# Nanobody mutations against a CopY family transcriptional regulator

The target was a bacterial CopY family transcriptional regulator: MADSLANRLSRRERQIMDVLYQLGEATAAEVQERLPEPPSYSAVRAMLRILEDKGHIRHHEDGPRYVFAPVVARDTAQRSAVKHLLRTFFDGSVEDAMAALLDGAERKLSRDEIDRMSQLIEQRKREGR

The starting nanobody, numbered sequentially along its chain, was: QVQLQESGGGLVQPGGSLRLSCTASESISSLDFMGWYRQISGKERELVARIILGDGDTDYSDSVKGRFTITRDNTKNTVYLQMNSLKRGDTAVYYCNAYRWPDSSDIEIWGQGTQVTVSS

In silico complex, binder last:
């Protein structure tokens, strides 16, 4: 059906991609340090190579080291993840998803946060979205 | 330099099974991963299966998932590809591949290939 980055990755591959998105770019050692129950350095290097072969990351050299970064920009990955969430759990309903997020919040939103959200909604109304 | 020797190819009927072996001339514990590629006549070489030698995780192409299994025996410096439920479309030359992907000096090693033919 629809393809998404999340649907094509193994658990470990997803964890590595999450680390790379958090850091922006990283060496294999930096990825290893951030992984839960870290695999061996050799295993991390192998998985980074596999992700690169699959087209999910690229590297550049910084002296003798490879530094890896995601090919898909963070905001594009965010949009894809939100689309998948809406499709999978909310039947495409933005309203239902927003209600679930608000109901699940552990803390009350500040007045500033509510105002910014309201401004986003007003902007969408003006643009006819 | 590490050398790879494949064996186990041959002729088999559809639905049959074969097991390929790839033996390295040195310890495979020094490698990052090993795997199998295949070249179907008239096409480019394509990935079949890989195993990460540090922890044993595996990766398969979609066309072989559920039918092929890659395993290793570190004491024999050998990686195996068990091929079950073979189809005519699996006919190809199968190449063993090994990779050490260090920082700046990749080492990629290929075997000579072994023919697998699925025909009735």

All structures and effects came from comparing computer predictions, and none was measured.

## CDR2 and CDR3

The first candidate was D55N+S104G+S105R, in CDR2 and CDR3. The starting nanobody, which served as the baseline, had no reliable pose, so the old residues had no assignable contacts. With these mutations, predicted affinity fell. The candidate had no dependable pose either, leaving the cause unclear.

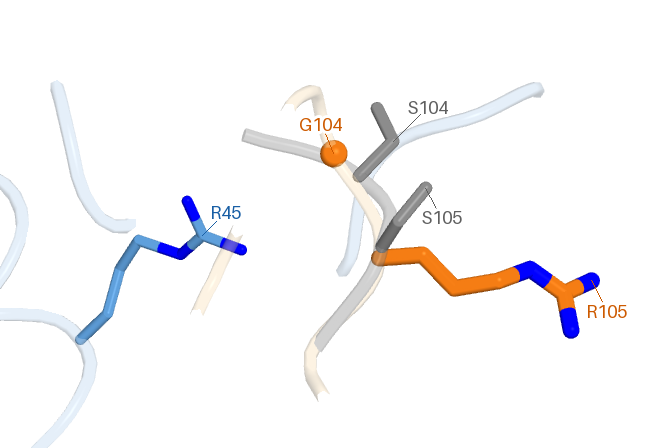
S104G and S105R with target R45, showing old side chains in gray, new ones in orange and target residues in blue. These views use one predicted model apiece and draw its polar contacts as dashes; the text counts only contacts that most of the models share.

Next came S105Y alone, replacing a serine with no known partner. Engineered into the baseline, it loosened predicted binding. Adding an aromatic ring produced no convincing placement.

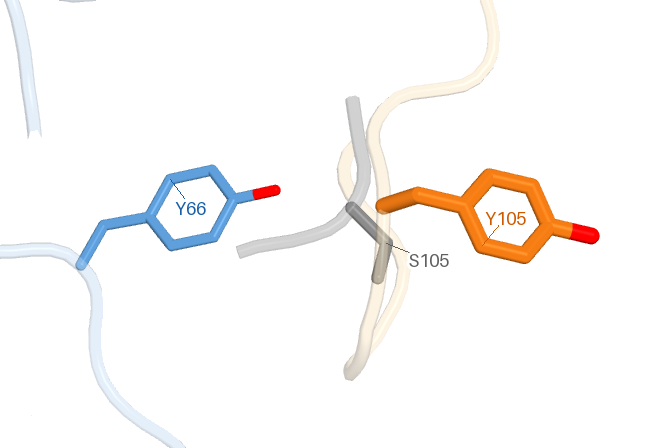
S105Y with target Y66.

R50G+D59E+D103K changed three charged residues in CDR2 and CDR3, none with established contacts. The model suggested that the set disfavored complex formation. The pose remained too uncertain to say why.

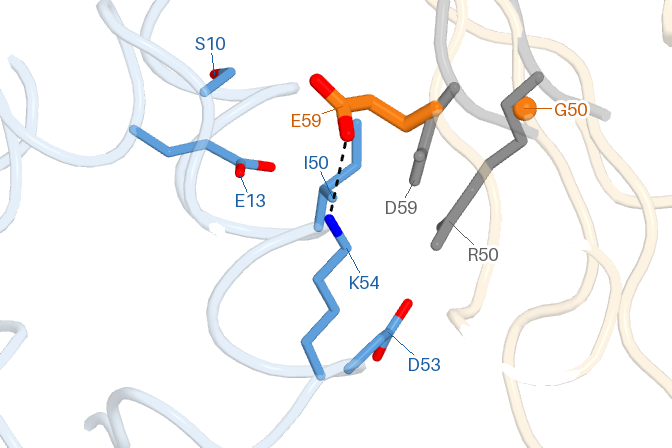
D59E and R50G with target S10, E13, I50, D53 and K54.

D106R reversed the charge of a CDR3 aspartate whose partners were also unknown. With it in place, the binder was predicted to underperform the baseline, again without a trustworthy pose to explain the result.

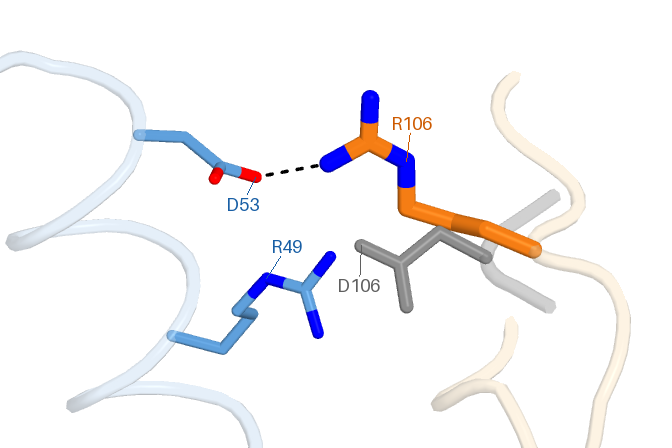
D106R with target R49 and D53.

## CDR1 and CDR3

F33L+D106R+E108D combined that reversal with a smaller hydrophobe in CDR1 and a shorter acid in CDR3. None of the old residues had reliable contacts. This variant was predicted to bind more tightly and became the baseline.

A defined pose emerged. Binder L33 rested on the target's helical A46 and I50, R106 lay against target Y66, and D108 formed a salt bridge with target R49. Leucine plausibly suited that small nonpolar patch. Since D106R had done worse alone, the gain apparently needed one or both of the other mutations.

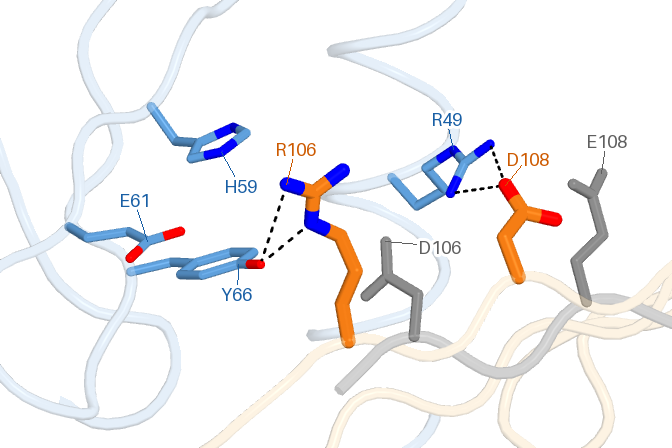
D106R and E108D with target R49, H59, E61 and Y66.

Y99N replaced a CDR3 tyrosine that had packed against target R49. Computed affinity rose, and the mutation was kept.

N99 only grazed R49, while binder L33 and W101 now packed against it. W101 left target R45, binder R106 left target Y66, and binder R100 approached the like-charged R45. Removing the bulky ring may have let its neighbors settle around R49, outweighing those apparent costs.

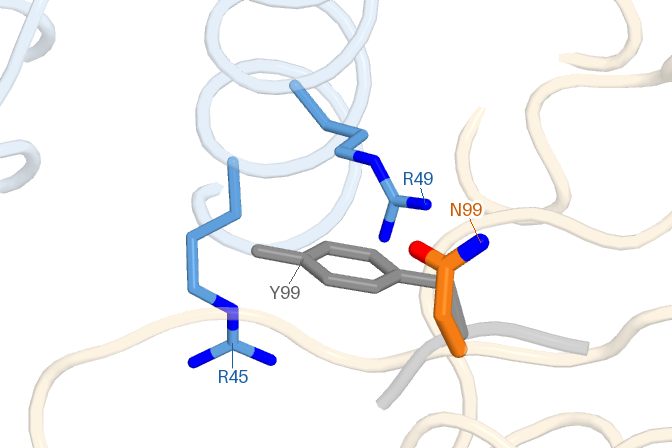
Y99N with target R45 and R49.

## The loops along the target helix

R50E+I52F altered two CDR2 residues. Binder R50 had touched target I50 and formed a salt bridge with target D53, while binder I52 had covered target A43, A46 and I50. The pair loosened predicted binding sharply.

No reliable pose survived. Glutamate would face the negative D53, and phenylalanine might crowd the helix, so either could have been responsible.

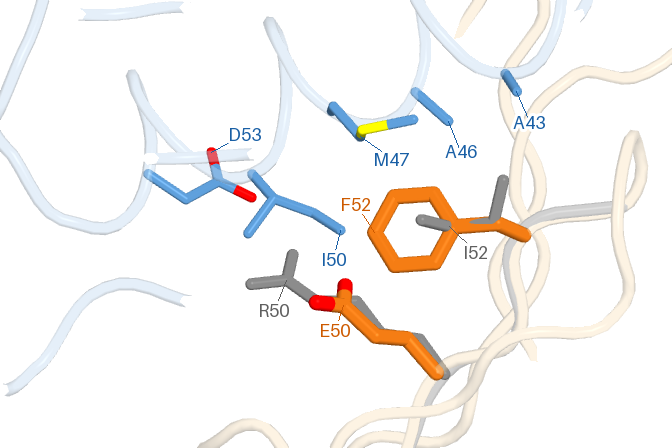
I52F and R50E with target A43, A46, M47, I50 and D53.

P102R+D103S+R106N reworked CDR3. P102 had leaned on target R45, Y66 and F68, D103 had packed against and hydrogen-bonded to target Y41, and R106 had sat near the like-charged target R49. In the model, the combination strongly disfavored complex formation.

The pose became uncertain. Losing the proline's packing and rigidity or the aspartate's hydrogen bond could have mattered, but the effects were not separated.

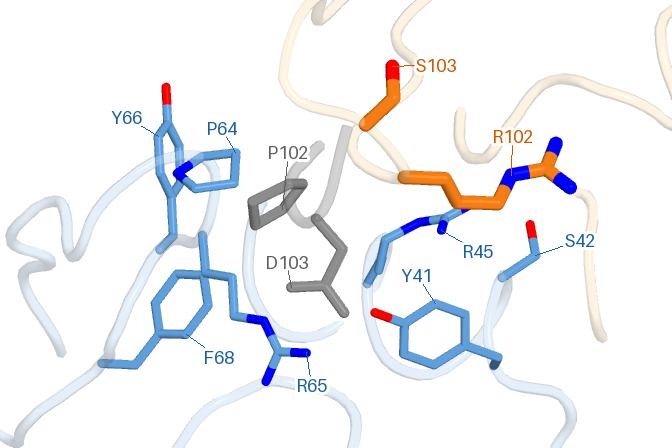
D103S and P102R with target Y41, S42, R45, P64, R65, Y66 and F68.

D32H changed a CDR1 aspartate that had hydrogen-bonded to target S42, formed a salt bridge with target R45, and packed against both and A46. With histidine in place, the binder was predicted to fall far short of the baseline.

The model could no longer place it with confidence. This single mutation pointed to D32 as an anchor, probably because a compact carboxylate could satisfy the serine and arginine together.

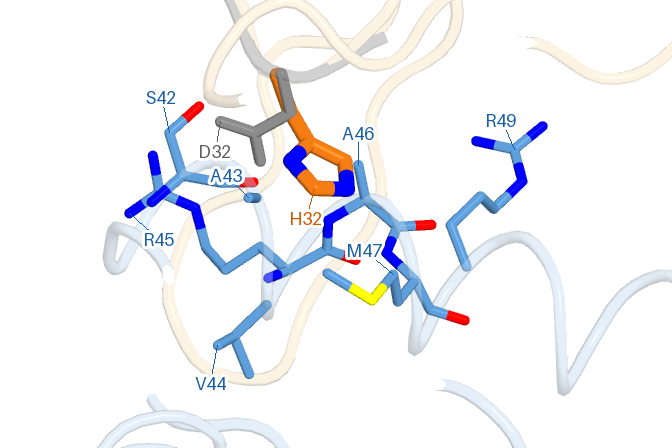
D32H with target S42, A43, V44, R45, A46, M47 and R49.

G54M+S104G changed two peripheral residues. Binder G54 in CDR2 had just brushed target S40, and S104 in CDR3 had grazed target P64. The variant was predicted to bind more tightly, and both mutations were carried forward.

M54 packed against target S42, while G104 had no lasting contact. The added packing was a plausible explanation, although glycine could also have helped CDR3 bend.

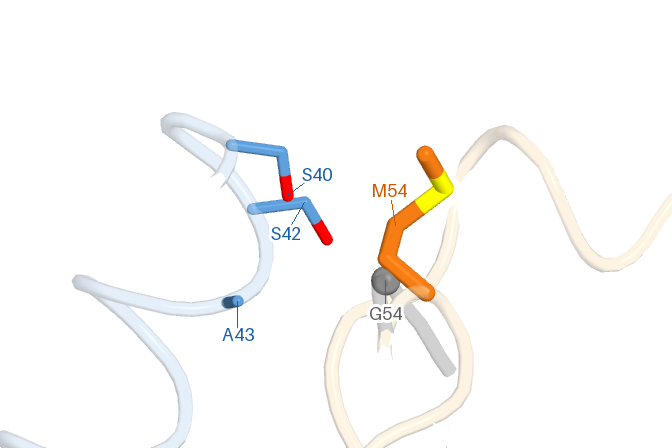
G54M with target S40, S42 and A43.

D32Q+D55H+R100Q touched all three CDRs. D32 had held target S42, R45 and A46, D55 had skimmed target P39, S40 and A43, and R100 had lain against target R45 despite their matching charges. Predicted affinity dropped steeply.

No dependable pose remained. Any relief from removing R100's charge was probably outweighed, perhaps because neutral Q32 could not keep the salt bridge.

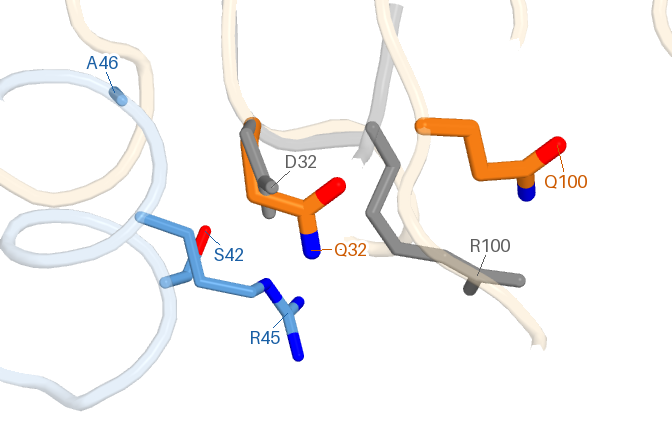
D32Q and R100Q with target S42, R45 and A46.

L31I+D32N+D59E was chemically conservative. Binder L31 had grazed target S42, D32 had bridged target S42 and R45, and D59 had paired with target K54. Introduced into the baseline, the set greatly weakened modelled binding.

The pose again lost definition. Asparagine kept roughly the shape of aspartate without its charge, which fitted a need for an acid at position 32, though the other mutations could have contributed.

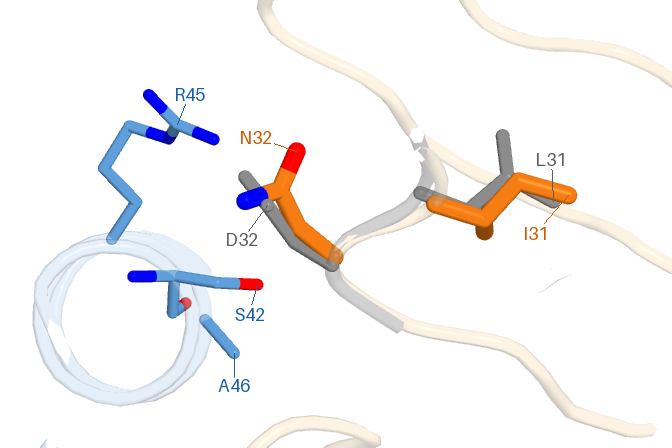
D32N and L31I with target S42, R45 and A46.

I52V+D59E shortened the CDR2 residue covering target A43, A46 and I50, and lengthened the acid paired with target K54. The prediction was that this disfavored complex formation.

E59 kept the salt bridge, and V52 still reached both alanines but lost target I50. That missing hydrophobic contact was the likelier cost, although the longer acid might also have fitted less well.

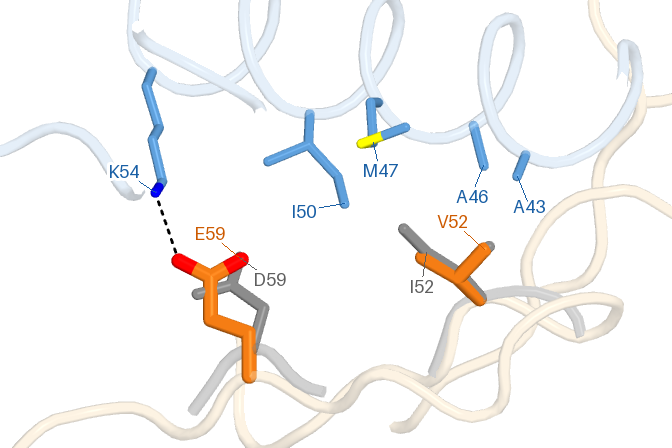
I52V and D59E with target A43, A46, M47, I50 and K54.

D32E+L33S+P102L changed the aspartate at target S42 and R45, the leucine on target A46, R49 and I50, and the proline on target Y66. With these in place, the binder was expected to underperform the baseline by a wide margin.

It had no credible pose. Glutamate preserved the charge but may have been too long, and serine removed most of a nonpolar side chain. The proline mutation further complicated any attribution.

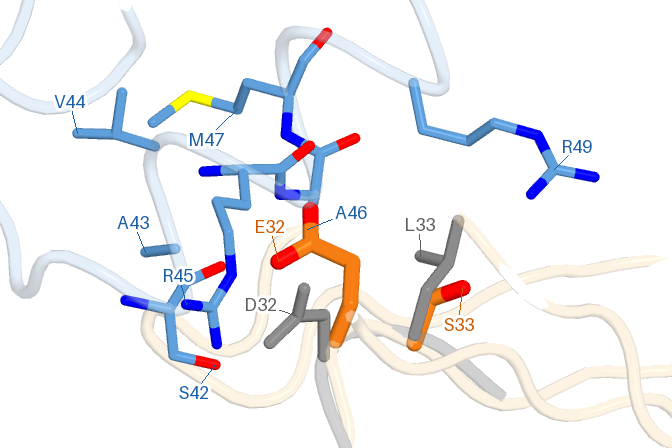
D32E and L33S with target S42, A43, V44, R45, A46, M47 and R49.

## The CDR1 edge and the CDR3 tip

In L31F+P102K+S105W, the outgoing L31 had only brushed target S42, P102 had rested on target Y66, and S105 had lacked a steady partner. This variant was predicted to bind more tightly and became the baseline.

The pose shifted. F31 still only brushed S42 and K102 made no stable contact, but W105 packed against target E61, P64 and Y66. Binder W101 gained target A28 and R45 while leaving L48, binder R106 packed against target R49, and binder R100 moved away from target R45.

The broad tryptophan ring and reduced charge repulsion at R45 may both have helped. Tyrosine at position 105 had not helped the starting nanobody, so any benefit probably depended on the particular ring or the surrounding mutations.

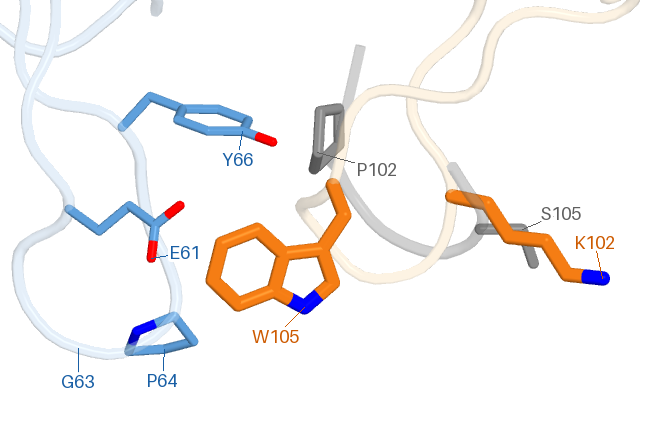
S105W and P102K with target E61, G63, P64 and Y66.

F31L+R106D restored two starting residues. F31 had made only glancing contact with target S42. R106 had packed against target Y66, F68 and the like-charged R49, with a salt bridge to E52 and a backbone hydrogen bond to Y66. Predicted affinity fell sharply.

The binder lost its defined pose. Earlier baselines had docked with L31, so R106D was the stronger suspect, since aspartate would lack arginine's reach and could repel target E52.

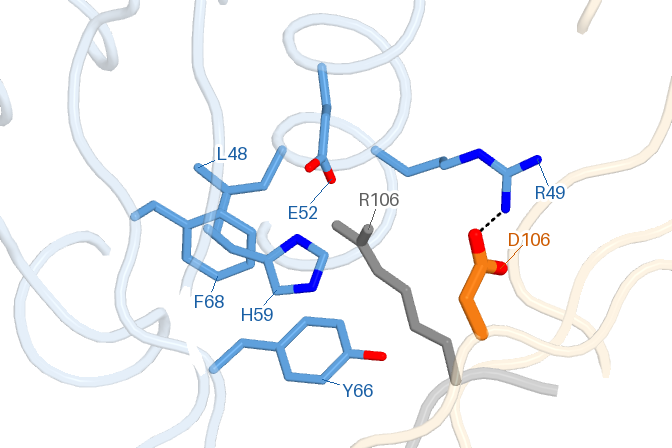
R106D with target L48, R49, E52, H59, Y66 and F68.

## The whole interface

The best design carried L31F+F33L+G54M+Y99N+P102K+S104G+S105W+D106R+E108D. It was predicted to bind far better than the start, with moderate confidence in its interface.

Its sequence was: QVQLQESGGGLVQPGGSLRLSCTASESISSFDLMGWYRQISGKERELVARIILMDGDTDYSDSVKGRFTITRDNTKNTVYLQMNSLKRGDTAVYYCNANRWKDGWRIDIWGQGTQVTVSS

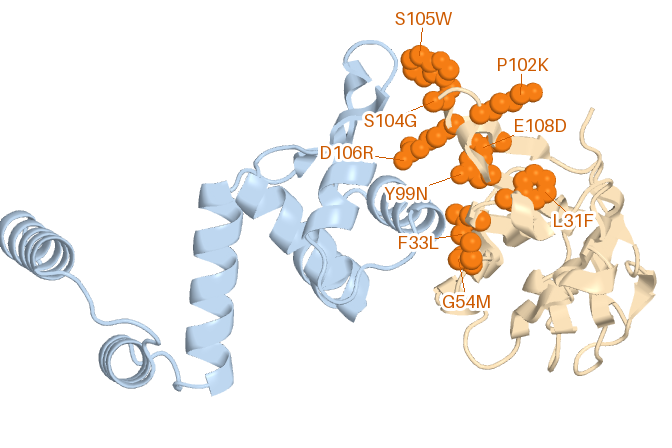
The final complex, with the target in pale blue, the binder in pale orange and side chains that differ from the start as orange spheres.

Along the target helix, the predictions favored medium-sized aliphatic residues at binder positions 33 and 52, covering target A43, A46 and I50, with binder M54 against target S42. Complementary charges surrounded that patch: binder D32 with target R45, R50 with D53, D59 with K54, and D108 with R49. Aspartate at 32 had the most direct support, as every candidate replacing it did far worse, although only histidine was tested alone.

Around target Y66 and F68, the predictions favored large side chains, with tryptophans at binder positions 101 and 105 and an arginine at 106 that reached target E52. Position 99 did better with asparagine than tyrosine.

The changes to avoid, mostly inferred from combined mutations, were replacing binder D32, putting an acid at 50 or 106 in this pose, making 33 small and polar, and shrinking or enlarging I52.